# Substitutions at the interface of a minibinder with a DUF302 domain-containing protein

Target, a DUF302 domain-containing protein from Cyanophyceae: METINFTVNHIKVSSEKSFAQVTTAIESMVGKANNLIFQKLIDANASFTEVENAVKSMVGKHDLMIFTHLESGKVLSLCGKFKQAKLYIIGNPLIANQMFEEDPAVGLYVPLRLFVYDEYNGKTYITYDQPSSLLGRFENPKILRVAEMLDQKLQELVTMAVQ

Starting design, a minibinder of 79 residues: MTPLQRRINRAIERIRDVARAAINAYNRASDEGNGLTAEAKRAKAATAAFLAIQILLYLRKLKDAVDEDVLRRTGIGPN

Backbone model:
Amino acid sequence: METINFTVNHIKVSSEKSFAQVTTAIESMVGKANNLIFQKLIDANASFTEVENAVKSMVGKHDLMIFTHLESGKVLSLCGKFKQAKLYIIGNPLIANQMFEEDPAVGLYVPLRLFVYDEYNGKTYITYDQPSSLLGRFENPKILRVAEMLDQKLQELVTMAVQ
Amino acid sequence: MTPLQRRINRAIERIRDVARAAINAYNRASDEGNGLTAEAKRAKAATAAFLAIQILLYLRKLKDAVDEDVLRRTGIGPN
């Protein structure tokens, strides 16, 4: 058994906007994975280039797409701490593949997760773990460069969503 | 076709089956509505689909590289 300790930067950003305004902003900027398109590509035994073109057609402004979300807030609000929460499963399999080619253990850290919740204080929060701080543990310069690009994409997305 | 090429082709077929199963599971969970159980099933299926698609992309690049190397060394294409 091997244990590795490393530091992760947890990012939390607050907004005076409502939960609905923040989640609508995120969903307007990020693409949506289209499972019908992926199904057709898989059934047709599509080439790398065909899958690449399809992914590029589905991503949003930051080259990211939402694969799904989980609305956990109903259960959590029963404990009285906050009203609404939404977990986004977000990423780009082409970007993830660039890191996976270097080390398959990257698969633990992709797709990315973006968590939005509000509290009774009237604020909405967006949280995520900084990709480069997670993926930096591989001590691989190629993985780190891709992870730093993901840092910038998430930072831009979150900054725009809370403005 | 070399034993390595055959192994890569079989791995591609297996991953296509995994991706298809994950997408089908997502679609079935989407028909169940928006309850917490259906949302959890969709999240699990979507994560599996993402990883399967990413692995498929990797294997297709590997196949292209191996097929090219075999052609260069032997003059025999991947057919």

The site spans helices, strands and loops of the target. Its center is largely nonpolar and includes Phe38, Phe67, Pro93 and Ala96, with Phe100 and Val110 alongside. On one flank lie Ile42, Asp43, the loop from Asn45 to Ser47, and Phe48. On the other, a strand runs through Thr68 to Glu71, near Lys74. The binder's first helix meets the target between Phe38 and Asn45, and its second helix covers most of the remaining site.

All structures and binding outcomes here are computer predictions, not measurements. Each step alters the best design so far and is compared with it.

## The central patch and its margins

Step 1 changes binder isoleucine 53 to methionine, and predicted binding is reduced. Ile53, in the second helix, rests against target Phe38 and Pro93. A branched, relatively rigid side chain may fit there better than a flexible one, but the variant cannot be placed reliably on the target, so its contacts are unknown. Ile53 stays.

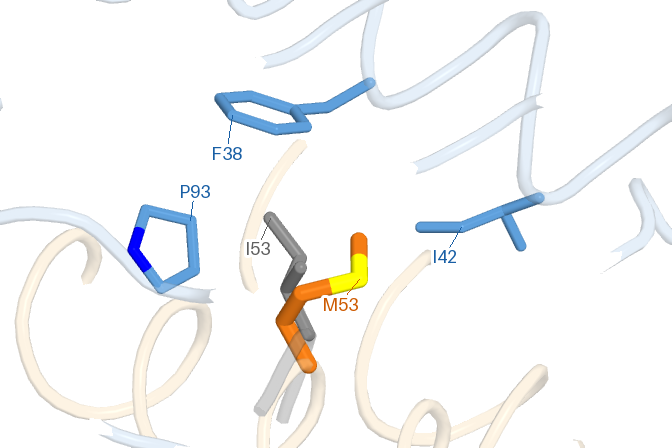
Isoleucine 53 to methionine, with the old side chain in gray, the new one in orange, and target Phe38, Ile42 and Pro93 in blue. The close-ups each come from a single predicted structure, whose polar contacts are dashed; some don't hold up in repeat predictions, and the text doesn't count them.

Step 2 combines arginine 16 to threonine with leucine 36 to asparagine, and the pair scores below the starting design. Arg16, in the binder's first helix, hydrogen bonds to the backbone of target Ile42 and Asp43, while Leu36, in the second, touches target Val75. Threonine lacks the reach of arginine, and asparagine is a poor partner for a nonpolar side chain. Either could matter, but no dependable model of the complex emerges, and both substitutions are dropped.

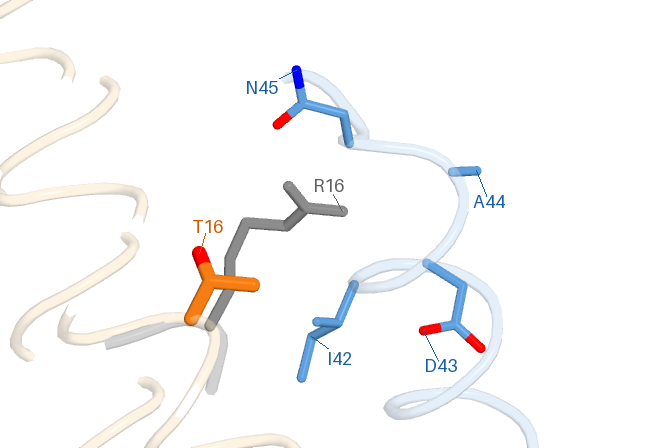
Arginine 16 to threonine, beside target Ile42, Asp43 and Asn45.

In step 3, tyrosine 58 to alanine is computed to be unfavorable. This second-helix tyrosine lies against target Phe100 and Glu101, and its backbone hydrogen bonds to target Asn97. The variant's placement is uncertain, though a methyl group presumably cannot cover the surface that the ring does. Tyr58 is retained.

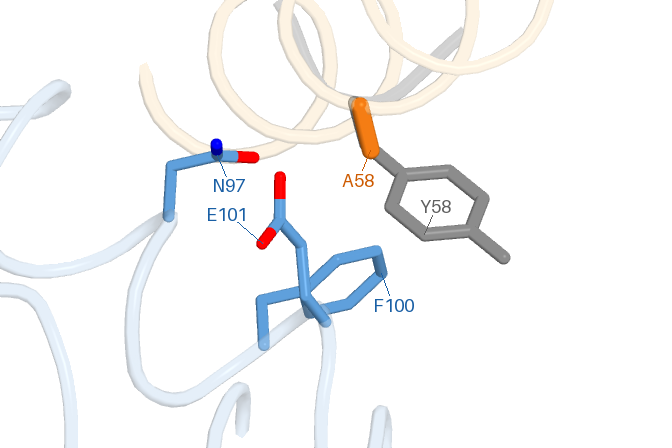
Tyrosine 58 to alanine, with target Asn97, Phe100 and Glu101.

## The target loop beside Phe48

Step 4 changes arginine 60 to leucine, and predicted binding is greatly improved. Arg60, in the binder's second helix, hydrogen bonds to target Asn45 and the backbone of Ala46, and leans on Phe48. Leu60 keeps only the Phe48 contact. Binder Arg16 meanwhile gives up its hydrogen bonds to the backbone of target Ile42 and Asp43 and forms new ones with Asn45 and Ala46, and binder Ile55 loses contact with target Phe100.

One reading is that leucine gives the aromatic ring a nonpolar neighbor while Arg16 takes over the polar groups of the loop. Leu60 is carried forward.

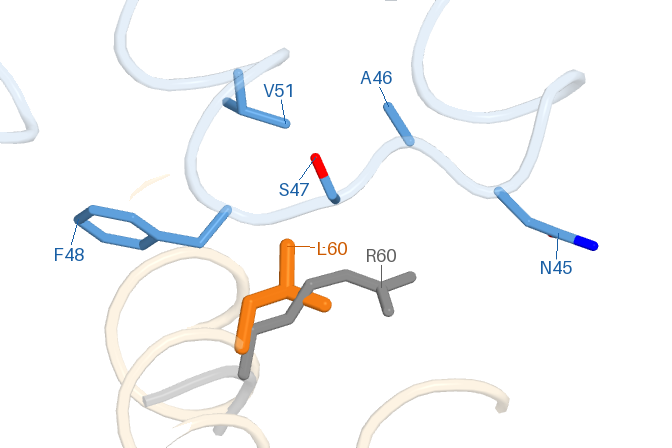
Arginine 60 to leucine, near target Asn45, Ala46 and Phe48.

Step 5 pairs arginine 16 to glutamine with leucine 60 to methionine, and predicted binding is much weaker. Gln16 still touches target Ile42 and hydrogen bonds to Asn45, but the bonds to the loop backbone are gone. Binder Ala19 and Arg20 also lose contact with Ile42. Met60 reaches target Ser47 and Val51 as well as Phe48. A looser hold on the loop is a plausible cause, although the two substitutions cannot be separated. Neither is kept.

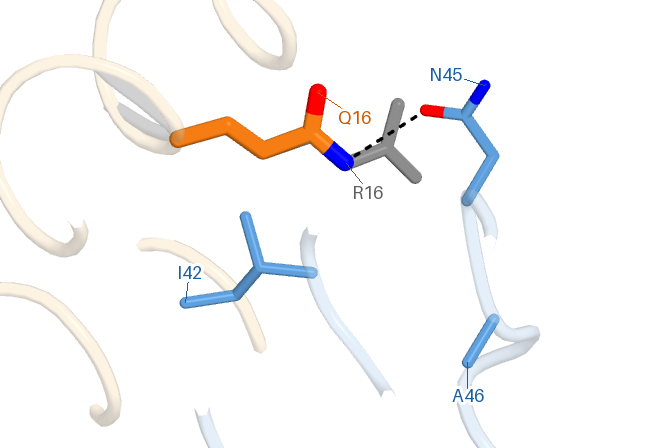
Arginine 16 to glutamine, with target Ile42, Asn45 and Ala46.

## The surface around target Pro93

In step 6, isoleucine 53 to methionine together with leucine 57 to valine scores far below the best design so far. Met53 retains target Phe38 but loses Pro93. Val57, a helical turn away, keeps target Phe48 and Leu94 and touches Asn97, but lacks leucine's contacts with Val51 and Pro93. Binder Gln54 also disengages from target Pro93 and Asn97. The pair appears to loosen the middle of the second helix from the target, and it is discarded.

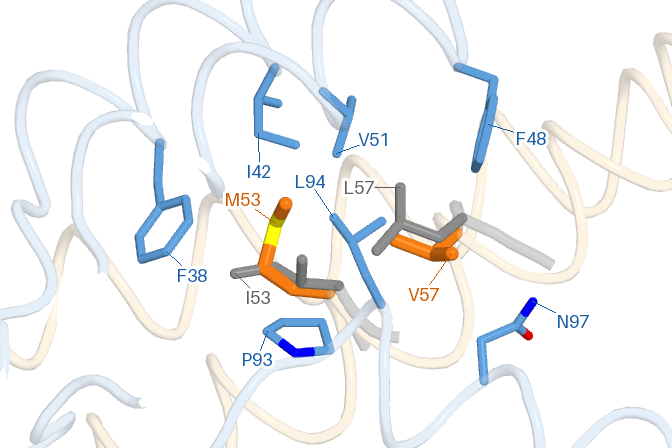
Leucine 57 to valine and isoleucine 53 to methionine, among target Phe38, Phe48, Val51, Pro93 and Leu94.

Step 7 changes phenylalanine 50 to isoleucine, leaving predicted binding essentially unchanged. The ring of binder Phe50 sits among target Phe67, Gly91 to Pro93, Ala96, Val110 and Pro111. Ile50 covers a smaller area, made up of target Phe38, Phe67 and Pro93, and binder Ile23, Ala46 and Ile53 each lose some packing. The contacts do not explain why these losses cost so little. Phe50 remains.

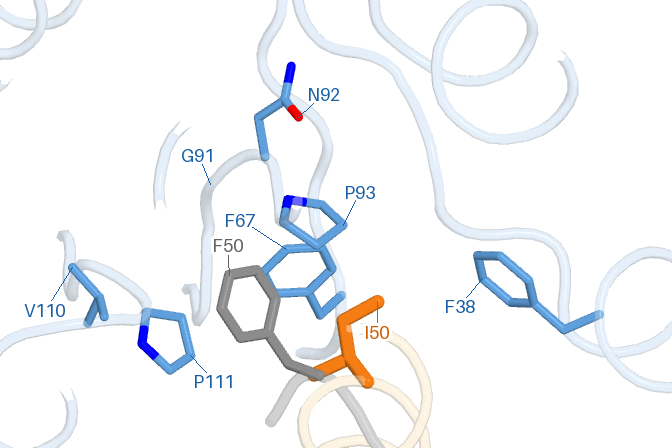
Phenylalanine 50 to isoleucine, with target Phe38, Phe67, Pro93 and Val110.

Step 8, phenylalanine 50 to methionine, also scores level with the best design so far. Met50 meets target Ala33, Phe38, Phe67 and Pro93, and nearby contacts shift, with binder Ile53 trading target Pro93 for Ile42. Position 50 thus seems to accept sizeable nonpolar side chains of different shapes. The methionine is not adopted.

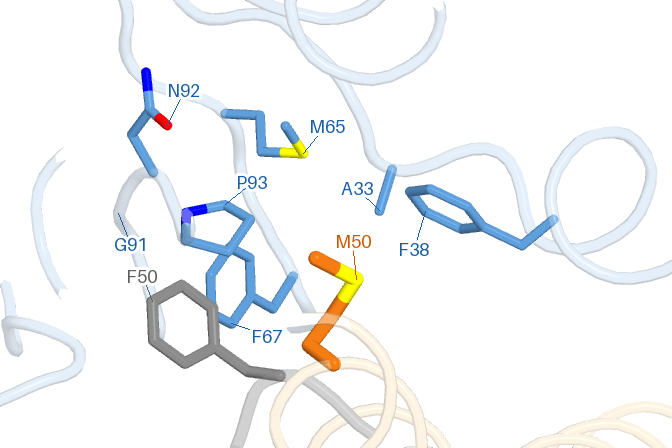
Phenylalanine 50 to methionine, with target Ala33, Phe38, Phe67 and Pro93.

## The target strand and the binder's second helix

In step 9, binder glutamate 39 to glutamine is predicted to boost binding. Glu39, early in the second helix, forms a salt bridge with target Lys74 in the best design so far, but also sits close to the negative charge of target Glu71. Glutamine preserves the packing against target Leu70 and Glu71 and the hydrogen bond to the Glu71 backbone, and adds one to the Glu71 side chain. Replacing repulsion with a hydrogen bond probably outweighs the lost salt bridge. Binder Gln39 is carried forward.

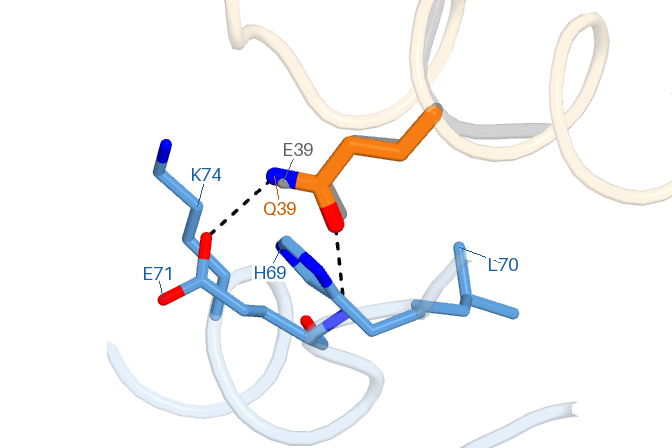
Glutamate 39 to glutamine, beside target Leu70, Glu71 and Lys74.

Step 10 introduces arginine 42 to asparagine and leucine 60 to phenylalanine, a combination computed to be strongly unfavorable. Binder Arg42 only grazes target Thr68, whereas Asn42 hydrogen bonds to it. Phe60 adds target Ser47 to the Phe48 contact, and binder Lys61 gains packing against target Glu101. These apparent gains do not account for the result. The ring may be too bulky beside the loop, or the arginine's charge may matter. Both substitutions are set aside.

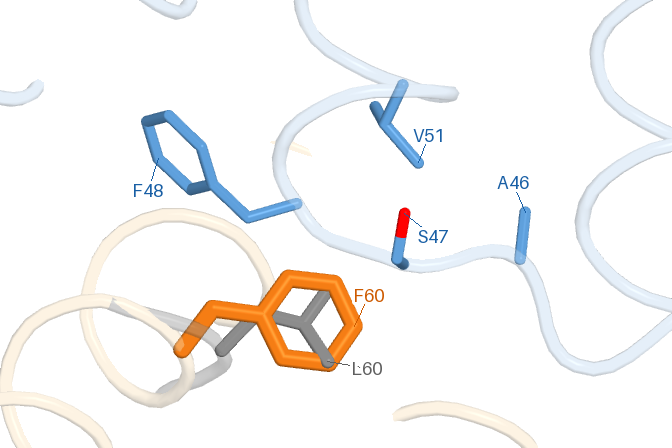
Leucine 60 to phenylalanine, near target Ser47, Phe48 and Val51.

Step 11 joins alanine 43 to valine with glutamine 54 to methionine, and predicted binding is stronger. Binder Ala43 scarcely reaches the target strand residues Thr68 and Ile89, while the larger valine settles against both. Met54 gives up glutamine's contact with target Pro93 and its hydrogen bond to Asn97, but still lies against Ala96, Asn97 and Phe100 and extends to Val110. Binder Ile55 regains target Phe100, and binder Asn24 loses a hydrogen bond to target Gln39.

Fuller nonpolar packing is the likely benefit, though neither substitution can be credited alone. Both are carried forward.

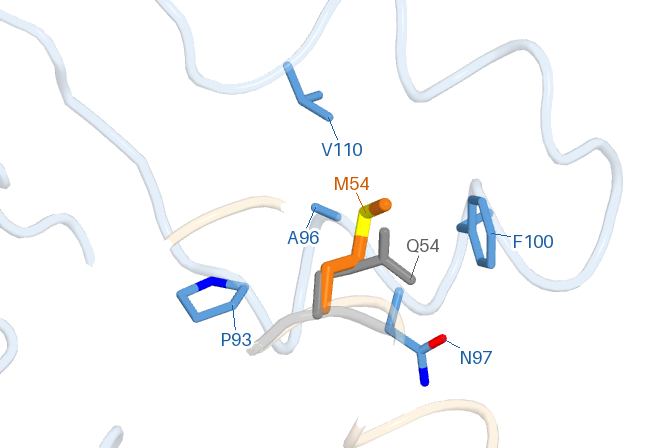
Glutamine 54 to methionine, with target Ala96, Asn97, Phe100 and Val110.

## The rim of the interface

Step 12 changes isoleucine 23 to leucine, with no appreciable effect on predicted binding. From the first helix, either isomer contacts target Asn35, Phe38 and Gln39, which suggests that the position of the branch matters little. The hydrogen bond from binder Asn24 to target Gln39 returns without evident benefit. Ile23 stays.

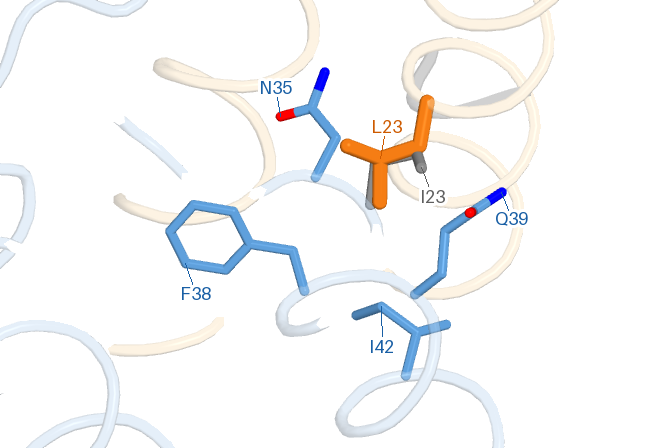
Isoleucine 23 to leucine, against target Asn35, Phe38 and Gln39.

In step 13, aspartate 64 to asparagine is computed to be neutral. Both side chains, far along the second helix, merely brush target Phe48, so the charge seems to play little part at the interface. Asp64 is retained.

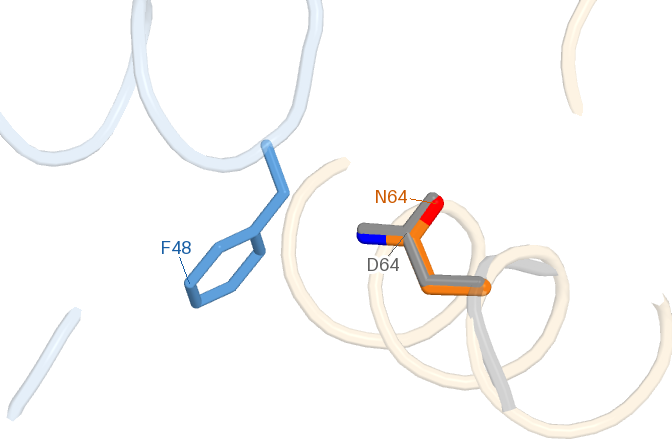
Aspartate 64 to asparagine, near target Phe48.

Step 14, leucine 51 to glutamine, scores about the same as the best design so far. Leu51, in the second helix, rests on target Val110, whereas Gln51 hydrogen bonds to the backbone of target Gly107 and Val110. The polar contacts may roughly compensate for the lost packing. The substitution is not kept.

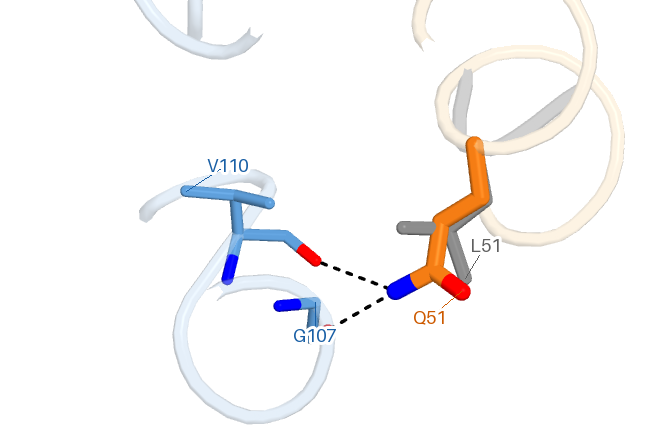
Leucine 51 to glutamine, with target Gly107 and Val110.

Step 15 changes leucine 51 to asparagine, and predicted binding is again unchanged. The shorter amide makes only glancing contact with target Gly107, Val110 and Pro111. Since it offers neither close packing nor hydrogen bonds, the simpler inference for both variants is that position 51 contributes little. Leu51 remains.

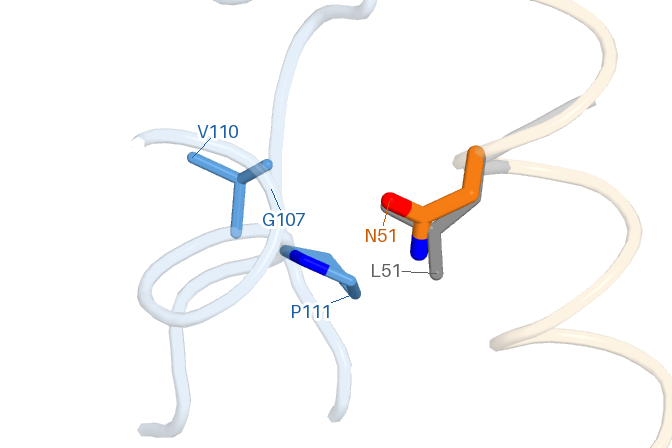
Leucine 51 to asparagine, with target Gly107, Val110 and Pro111.

In step 16, binder glutamine 39 to phenylalanine with lysine 61 to phenylalanine is predicted to diminish binding sharply. Phe39 touches target Leu70 but loses the hydrogen bonds to Glu71. Phe61 keeps target Phe48 but forfeits the salt bridge with Glu101. Elsewhere, binder Tyr26 moves from target Asn35 to Thr68, and binder Val43 gains target Leu70. Depriving both target glutamates of their polar partners probably explains the decline, although the share of each substitution is unknown. Neither is adopted.

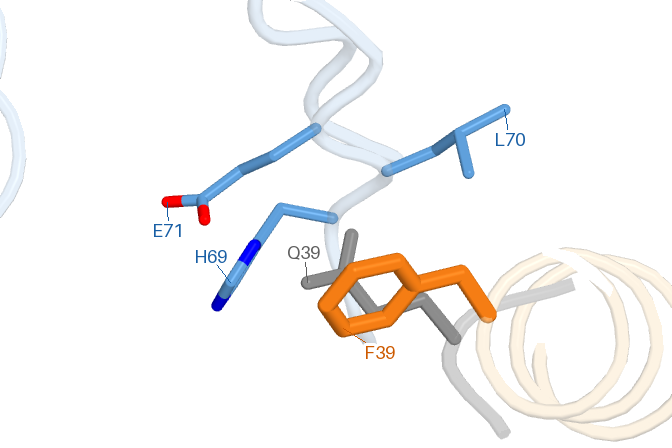
Glutamine 39 to phenylalanine, beside target His69, Leu70 and Glu71.

## The interface as a whole

The best design overall: MTPLQRRINRAIERIRDVARAAINAYNRASDEGNGLTAQAKRVKAATAAFLAIMILLYLLKLKDAVDEDVLRRTGIGPN

It differs from the start by glutamate 39 to glutamine, alanine 43 to valine, glutamine 54 to methionine and arginine 60 to leucine. Its predicted binding is much stronger than that of the starting design, and its interface is modelled with confidence.

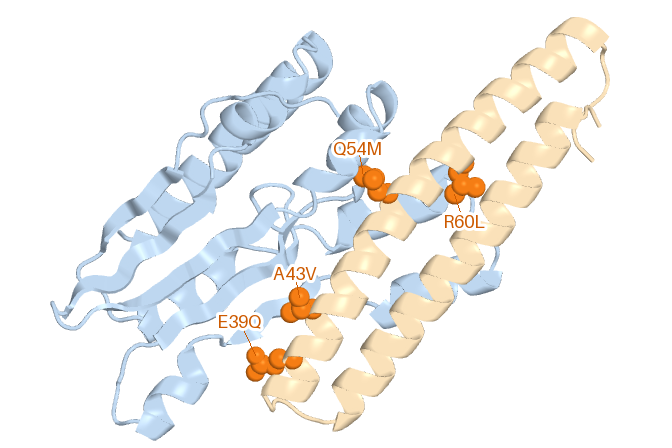
The final complex, with the target in pale blue, the binder in pale orange, and the side chains that differ from the start as orange spheres.

The predictions favor a nonpolar face on the binder's second helix. Phe50, Ile53, Met54, Leu57 and Tyr58 cover the target around Phe38, Phe67, Pro93 and Phe100, and Val43, tested only alongside Met54, extends the packing to the strands. Beside target Phe48, leucine in place of arginine at binder position 60 gives the largest predicted gain.

Around this face, the predictions favor polar side chains matched to their neighbors: binder Arg16 reaching the backbone of the target loop, a neutral Gln39 facing target Glu71, and Lys61 paired with target Glu101. Of these, only position 39 is tested alone. There is latitude for isoleucine or methionine at binder position 50, leucine at 23, either amide at 51 and asparagine at 64.

The predictions argue against a negative charge at binder position 39, methionine at 53, alanine at 58 and arginine at 60. On the less certain evidence of paired substitutions, they also disfavor shortening Arg16 or Leu57, placing asparagine at 36 or 42, putting phenylalanine at 39 or 61, and replacing Leu60 with methionine or phenylalanine, even though these touch more of the target.